The surface that this binder covers on urease subunit gamma is mostly helical. Leucine, methionine and alanine side chains form a nonpolar strip, with the target's N-terminal loop at one end and a cluster of arginines at the other, and a neighboring helix widens the patch. The binder is a 70-residue miniprotein that meets this surface with its first and third helices. All structures and effects on binding described here are inferred by computation, not observed in experiments.

Target sequence: MNLTPKEQERLTVFMAAELARRRKERGVALNHPESVAYISDWCFERGRDGWSVAEIRAEATQLLDPEDVMEGVPEMVDIIQVEPTFPDGTKLVTVHDPIRSTAGTESDSEPESAADGGDPADAEEADS

Starting binder sequence: SMSIFDFARMMVKAIQKLFSQKLDEAGLDELEAQAIAQIRAEVPPEDIDDFIEVGRRGFAGMKRYARENN

In silico complex, binder last:
Amino acid sequence: MNLTPKEQERLTVFMAAELARRRKERGVALNHPESVAYISDWCFERGRDGWSVAEIRAEATQLLDPEDVMEGVPEMVDIIQVEPTFPDGTKLVTVHDPIRSTAGTESDSEPESAADGGDPADAEEADS
Amino acid sequence: SMSIFDFARMMVKAIQKLFSQKLDEAGLDELEAQAIAQIRAEVPPEDIDDFIEVGRRGFAGMKRYARENN
């Protein structure tokens, strides 16, 4: 019996993701290949679970936060594309920018200098 | 150095050999020894145990298949 290319891809992603999951469970920031494997395997499994492509695409962006990965990795993972087998057939799933940066939109409760940052006067001087 | 995808491809190649050459456990022991040696040489020390554990699980499954089919 010979594995098809699709079976080889699925096994490759599964094996790589086993490593990525172990590292994440230990609290280790994931590198680029680990992040790809982690998200891709999740997508494959949700397809087997019968999720819709739309559900998978939406939730795949919630799997890893920027703090779960090494610096620079969110920008390196700009697209993940897999073809999971769903109960009703094989379908393409494409996820853009799955590791969403939240650092620039932080809540006020986090700055160590306290939100004593100046009051923004932006709204009114935006009018010329 | 060995990425997790390099490791995964190594394991898939072992699976392909198992099927195409109908390896027995001795042949798989040899591939496993080669895989472990490569992991120790190319994987950072802090990661070696993870790679070896996943690798050993993969080869255990292959050996089980070989006992039942080859």

In the starting model, the binder's first helix lays Ile4, Phe5, Phe7, Ala8, Met11 and Val12 along the nonpolar patch. Farther on, its Gln16 hydrogen-bonds to target Gln8, while its Ile15 and Phe19 reach target Leu3. From the third helix, Phe51 and Val54 rest on target Leu19, and the binder's Asp47, Asp50 and Glu53 face the arginines. Each mutant is made from, and compared with, the parent, meaning the best design so far. An edit is carried forward only if it improves on that parent.

The first mutant, p.Val12Leu, is predicted to diminish binding. In the parent, binder Val12 sits among target Gln8, Leu11 and Thr12. Leucine is also nonpolar, but it is longer and branches farther from the backbone, so a poorer fit is a plausible cause. The mutant cannot be placed reliably on the target, which leaves its contacts unknown.

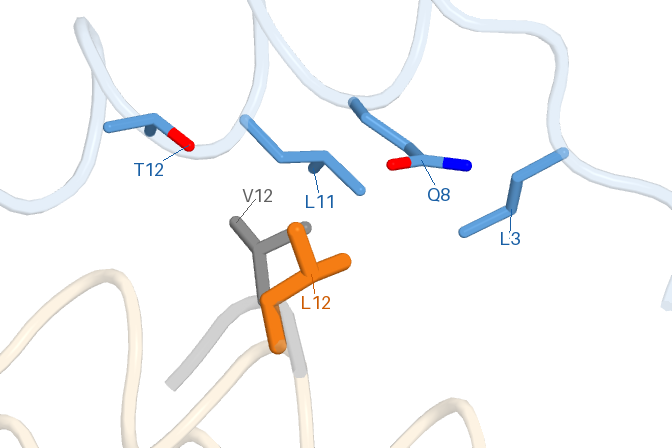
The p.Val12Leu edit, with the old side chain in gray, the new one in orange, and target Leu3, Gln8, Leu11 and Thr12 in blue. Throughout, dashed lines are the polar contacts of just the one model drawn; the text goes by what most predictions agree on, which may be fewer bonds.

In the third helix, p.Phe51Leu diminishes predicted binding. The parent's aromatic ring lies against target Leu19, which the binder's first helix also touches. No dependable arrangement emerges for the mutant, but leucine may offer too little surface to replace a broad, flat ring.

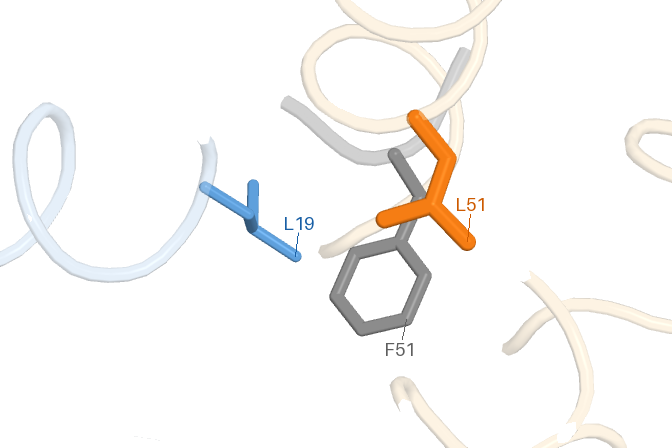
The p.Phe51Leu edit beside target Leu19.

With p.Asp50Gln, binding is expected to diminish. Binder Asp50 leans on target Arg22 and forms salt bridges with both Arg22 and Arg26. Glutamine can still make hydrogen bonds, but has no negative charge to pair with them. Lost charge attraction is the likely explanation, although the mutant's placement is uncertain.

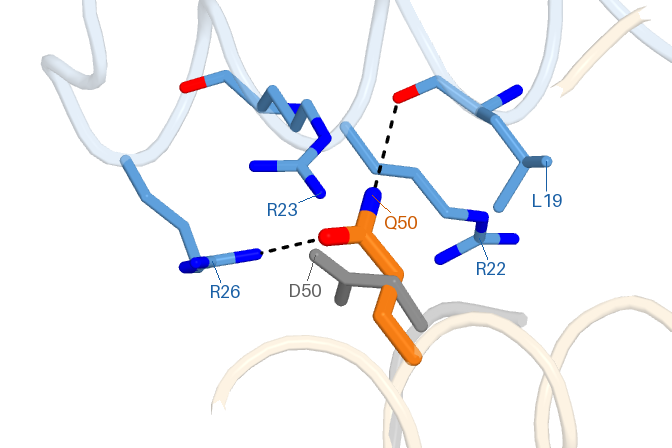
The p.Asp50Gln edit with target Leu19, Arg22, Arg23 and Arg26.

The mutant p.Val12His is predicted to diminish binding sharply. A polar imidazole ring replaces the compact hydrocarbon that meets target Gln8, Leu11 and Thr12. The modelled complex is too uncertain to show the new contacts, but both the ring's shape and its need for hydrogen-bond partners could count against it.

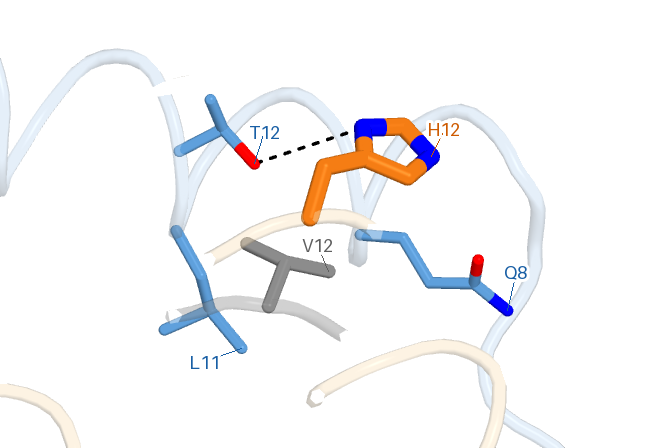
The p.Val12His edit among target Gln8, Leu11 and Thr12.

For p.Asp50Gly, computed binding is greatly diminished. Glycine can supply neither the salt bridges to target Arg22 and Arg26 nor the side-chain packing on Arg22, and its flexibility may loosen the binder's third helix. These added costs could explain why it fares worse than glutamine, though there is no trustworthy structure to check.

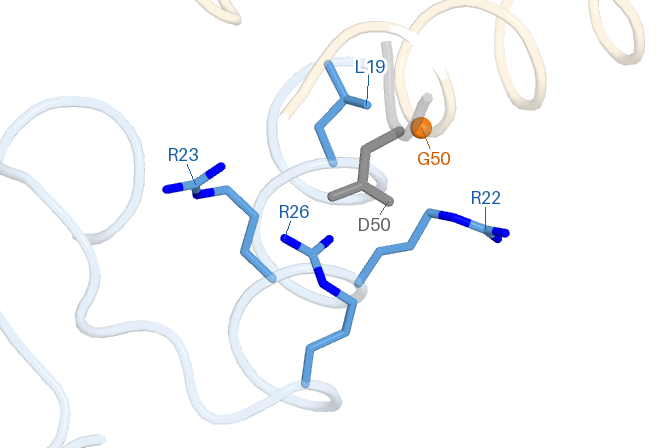
The p.Asp50Gly edit near target Leu19, Arg22, Arg23 and Arg26.

Near the start of the first helix, p.Phe5Lys is predicted to diminish binding. Binder Phe5 spans two target helices, touching Thr12 and Ala16 on one and Pro33 and Ala37 on the other. Where the lysine settles is unresolved. A slender chain with a charged tip is presumably a poor cover for this largely nonpolar surface.

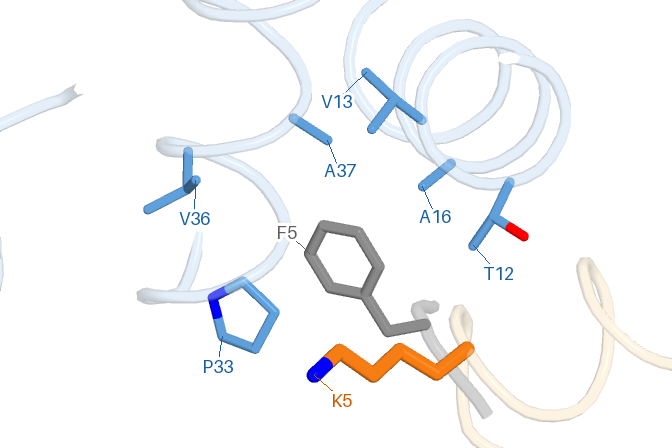
The p.Phe5Lys edit with target Thr12, Val13, Ala16, Pro33, Val36 and Ala37.

Modelled binding diminishes with p.Val12Arg, and the mutant has no well-defined position on the target. Long, charged arginine is unlikely to reproduce valine's close fit against target Gln8, Leu11 and Thr12. The penalty is milder than for histidine, so size alone does not set the cost.

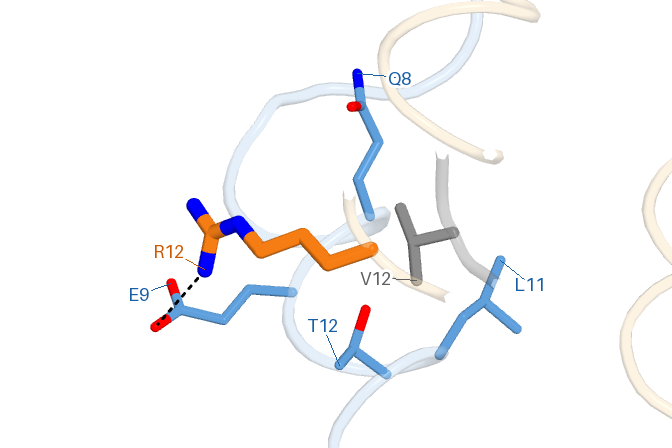
The p.Val12Arg edit beside target Gln8, Glu9, Leu11 and Thr12.

The edit p.Asp47Trp leaves predicted binding about the same. In the parent, this third-helix aspartate forms salt bridges with target Arg23 and Arg26. Tryptophan instead lies against both arginines and reaches target Val28. Aromatic rings associate readily with arginine, and the new packing may offset the lost charge pairs. With no net gain, the parent keeps Asp47.

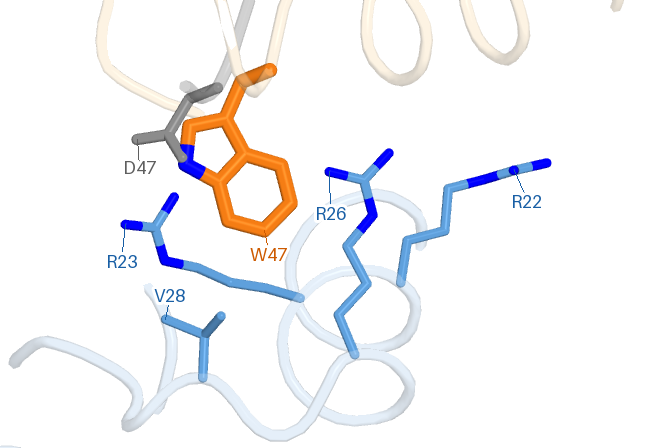
The p.Asp47Trp edit with target Arg22, Arg23, Arg26 and Val28.

In the first helix, p.Phe7Arg is expected to diminish binding severely. Binder Phe7 covers target Met15 and Leu19 in the middle of the nonpolar strip. No reliable complex is obtained with arginine, which probably sacrifices that packing and brings a charge to a place where shedding water is costly.

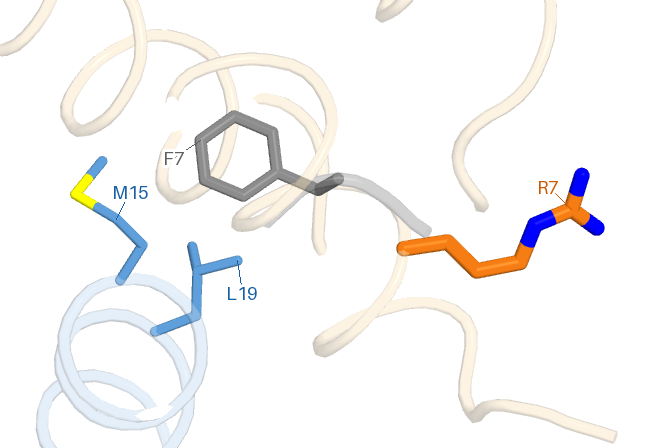
The p.Phe7Arg mutant laid onto the parent's pose, with target Met15 and Leu19.

A tyrosine edit, p.Val12Tyr, greatly diminishes computed binding. The space that valine occupies beside target Gln8, Leu11 and Thr12 seems ill suited to a large, rigid ring with a polar tip. This reading rests on the parent's structure, since the mutant's binding geometry remains in doubt.

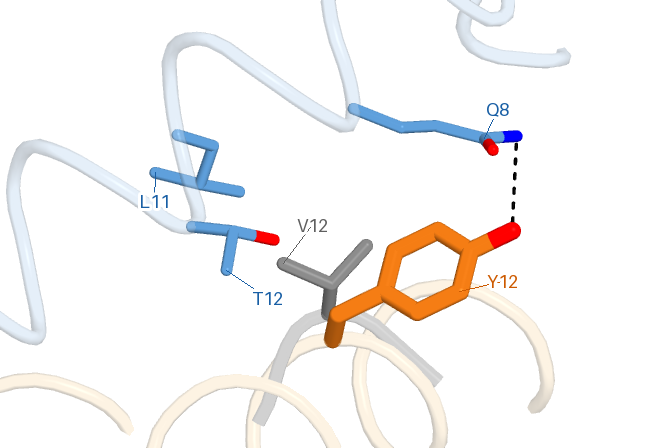
The p.Val12Tyr edit among target Gln8, Leu11 and Thr12.

At the far end of the first helix, p.Phe19Leu is predicted to boost binding. Binder Phe19 touches target Leu3, whereas leucine touches both Met1 and Leu3 in the target's N-terminal loop. A branched aliphatic side chain may nest between these two more easily than a flat ring does. This mutant becomes the parent.

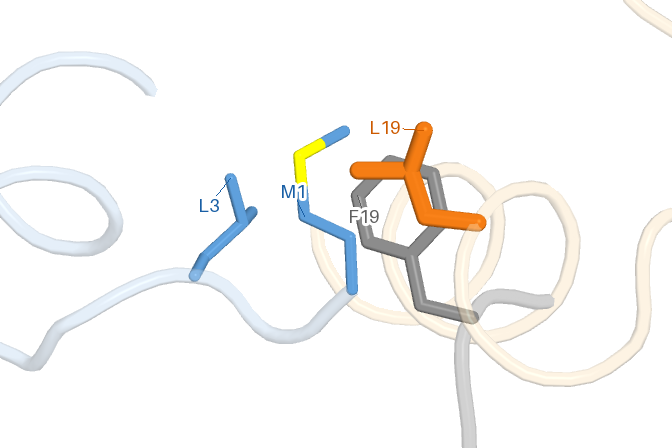
The binder's p.Phe19Leu edit beside target Met1 and Leu3.

At the same binder position, p.Leu19Gly diminishes predicted binding. Glycine loses the contact with target Leu3 and only grazes Met1. The comparison suggests that nonpolar contact with the loop is useful, and that leucine's advantage involves more than removal of the ring. The parent retains its leucine.

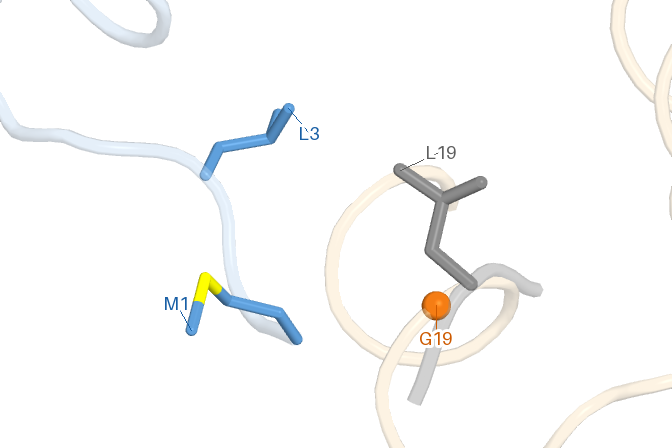
The binder's p.Leu19Gly edit with target Met1 and Leu3.

The mutant p.Ala8Gly is predicted to boost binding strongly. Binder Ala8 points from the first helix toward target Thr12, Met15 and Ala16, while glycine just brushes Thr12 and Met15. The contacts alone do not explain the gain. One possibility is that even a methyl group crowds this spot, and removing it lets the helices settle together well enough to outweigh glycine's usual cost to helix stability. The new parent carries both Gly8 and Leu19.

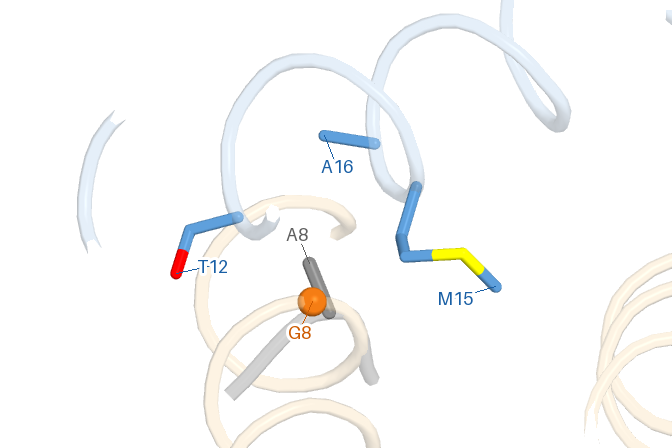
The p.Ala8Gly edit facing target Thr12, Met15 and Ala16.

With p.Ile4Val, modelled binding is boosted. Valine is one carbon smaller, yet meets the same target residues: Ala16, Leu19, Pro33 and Glu34. New contacts appear next door, where binder Ser3 reaches target Pro33 and binder Phe5 reaches target Val36. The smaller side chain may allow the start of the first helix to seat more closely. Val4 joins the edits carried forward.

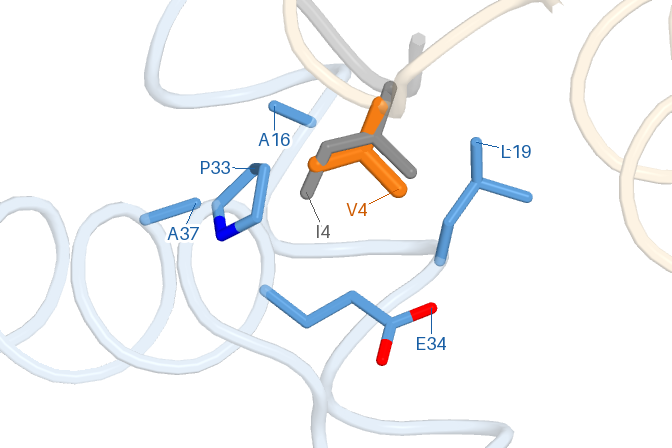
The p.Ile4Val edit with target Ala16, Leu19, Pro33, Glu34 and Ala37.

One position along, p.Phe5Val is expected to diminish binding. In the current parent, the ring covers target Val13, Ala16, Pro33, Val36 and Ala37, of which valine retains only Pro33. Farther away, binder Ile15 gains contact with target Leu3, while binder Gln16 loses its hydrogen bond and packing with target Asn2. Valine appears too short to bridge the two target helices, and the distant changes suggest some shift of the binder.

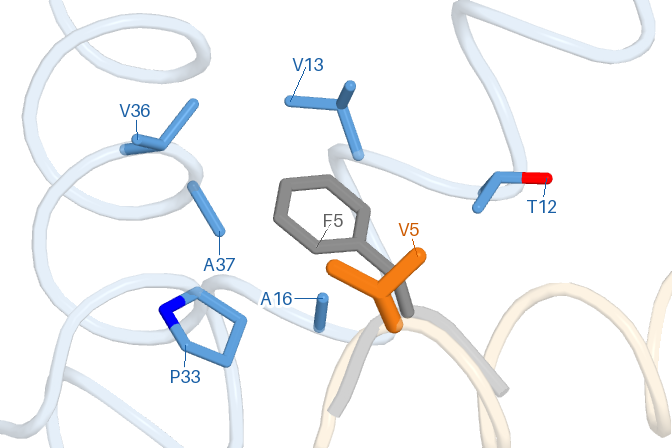
The p.Phe5Val edit beside target Thr12, Val13, Ala16, Pro33, Val36 and Ala37.

Predicted binding is essentially unchanged by p.Glu53Phe in the third helix. Glutamate both rests against target Arg22 and forms a salt bridge with it, and phenylalanine keeps only the packing. Meanwhile, binder Arg57 gains a salt bridge to target Glu18 and no longer sits close to the like charge of Arg22. These changes may cancel, and the edit is not kept.

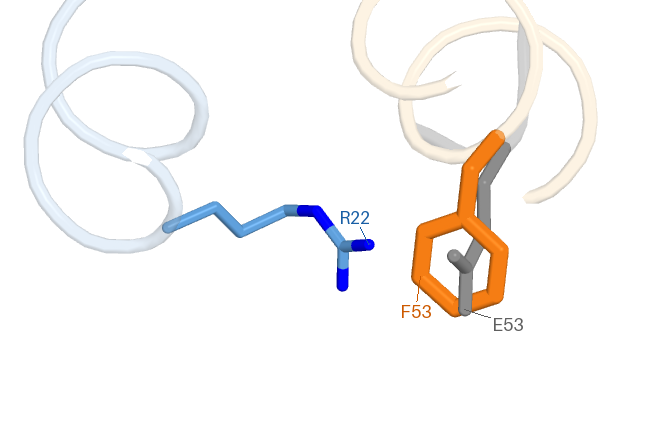
The p.Glu53Phe edit next to target Arg22.

The edit p.Glu53Ala makes little difference to computed binding. Alanine gives up the salt bridge and scarcely reaches target Arg22. The parent's charge pair therefore seems to contribute little overall, perhaps because water competes for both partners. Glu53 stays in the parent.

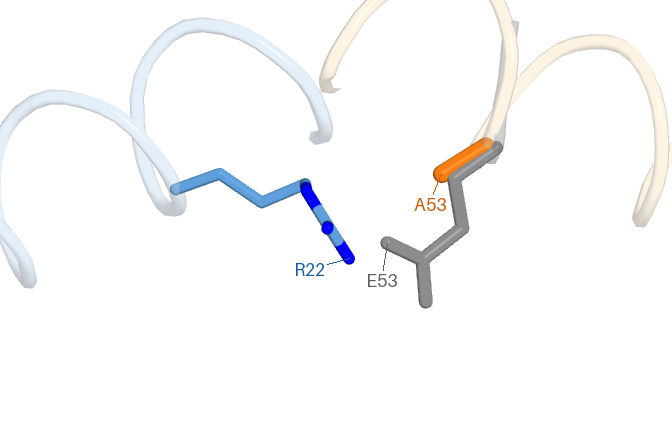
The p.Glu53Ala edit with target Arg22.

Back in the first helix, p.Val12Asn is predicted to diminish binding greatly. Asparagine still touches target Gln8 and adds a hydrogen bond to its backbone, but loses valine's packing on target Leu11 and Thr12. Binder Gln16 also loses its hold on target Asn2 and its hydrogen bond to the backbone of target Leu3. Because asparagine is close to valine in size, the result suggests that nonpolar character and shape matter here, and that the new hydrogen bond is poor compensation.

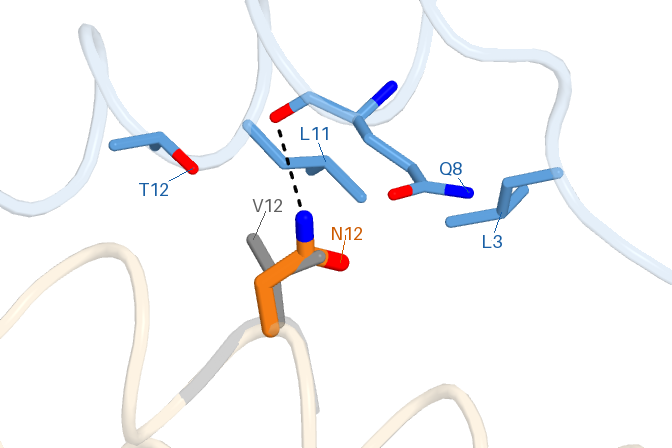
The p.Val12Asn edit among target Leu3, Gln8, Leu11 and Thr12.

With p.Phe51Tyr, expected binding stays about level. Tyrosine lies against target Leu19 as phenylalanine does, and its hydroxyl brings no evident benefit or penalty. Together with the earlier leucine edit at this position, this points to a preference for an aromatic ring. The parent keeps Phe51.

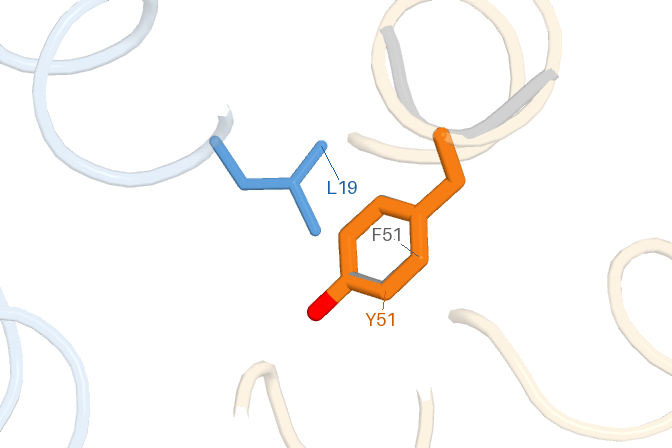
The p.Phe51Tyr edit beside target Leu19.

The best design overall combines p.Ile4Val, p.Ala8Gly and p.Phe19Leu, each of which puts a smaller residue in the first helix. It is predicted to bind far better than the starting design, and its interface is modelled with confidence.

Final binder sequence: SMSVFDFGRMMVKAIQKLLSQKLDEAGLDELEAQAIAQIRAEVPPEDIDDFIEVGRRGFAGMKRYARENN

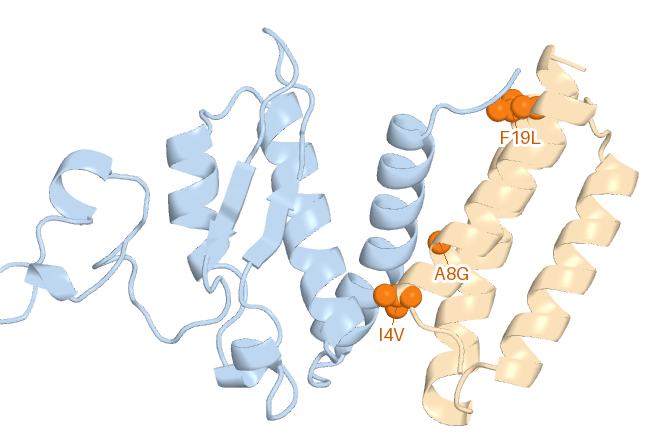
The whole final complex, with the target in pale blue, the binder in pale orange, and the side chains that differ from the start as orange spheres.

For this target, the predictions favor a closely fitted, nonpolar face on the binder's first helix. Phenylalanine is preferred at binder position 5, spanning the target helices that carry Ala16 and Pro33, and at position 7, covering target Met15 and Leu19. Around these rings, smaller residues do better: valine at position 4, glycine at position 8 opposite target Thr12 and Met15, and valine at position 12, where every replacement tried diminishes predicted binding. At binder position 19, leucine suits target Met1 and Leu3 better than either phenylalanine or glycine.

On the third helix, the predictions favor an aromatic ring at position 51, against target Leu19, and aspartate at position 50, facing target Arg22 and Arg26. Binder positions 47 and 53 are more permissive, since the replacements tried give up their salt bridges with little computed effect. The edits to avoid are positive charges in place of the first helix's rings at 5 and 7, a short side chain at 5, anything larger or more polar than valine at 12, and removal of the acidic group at 50.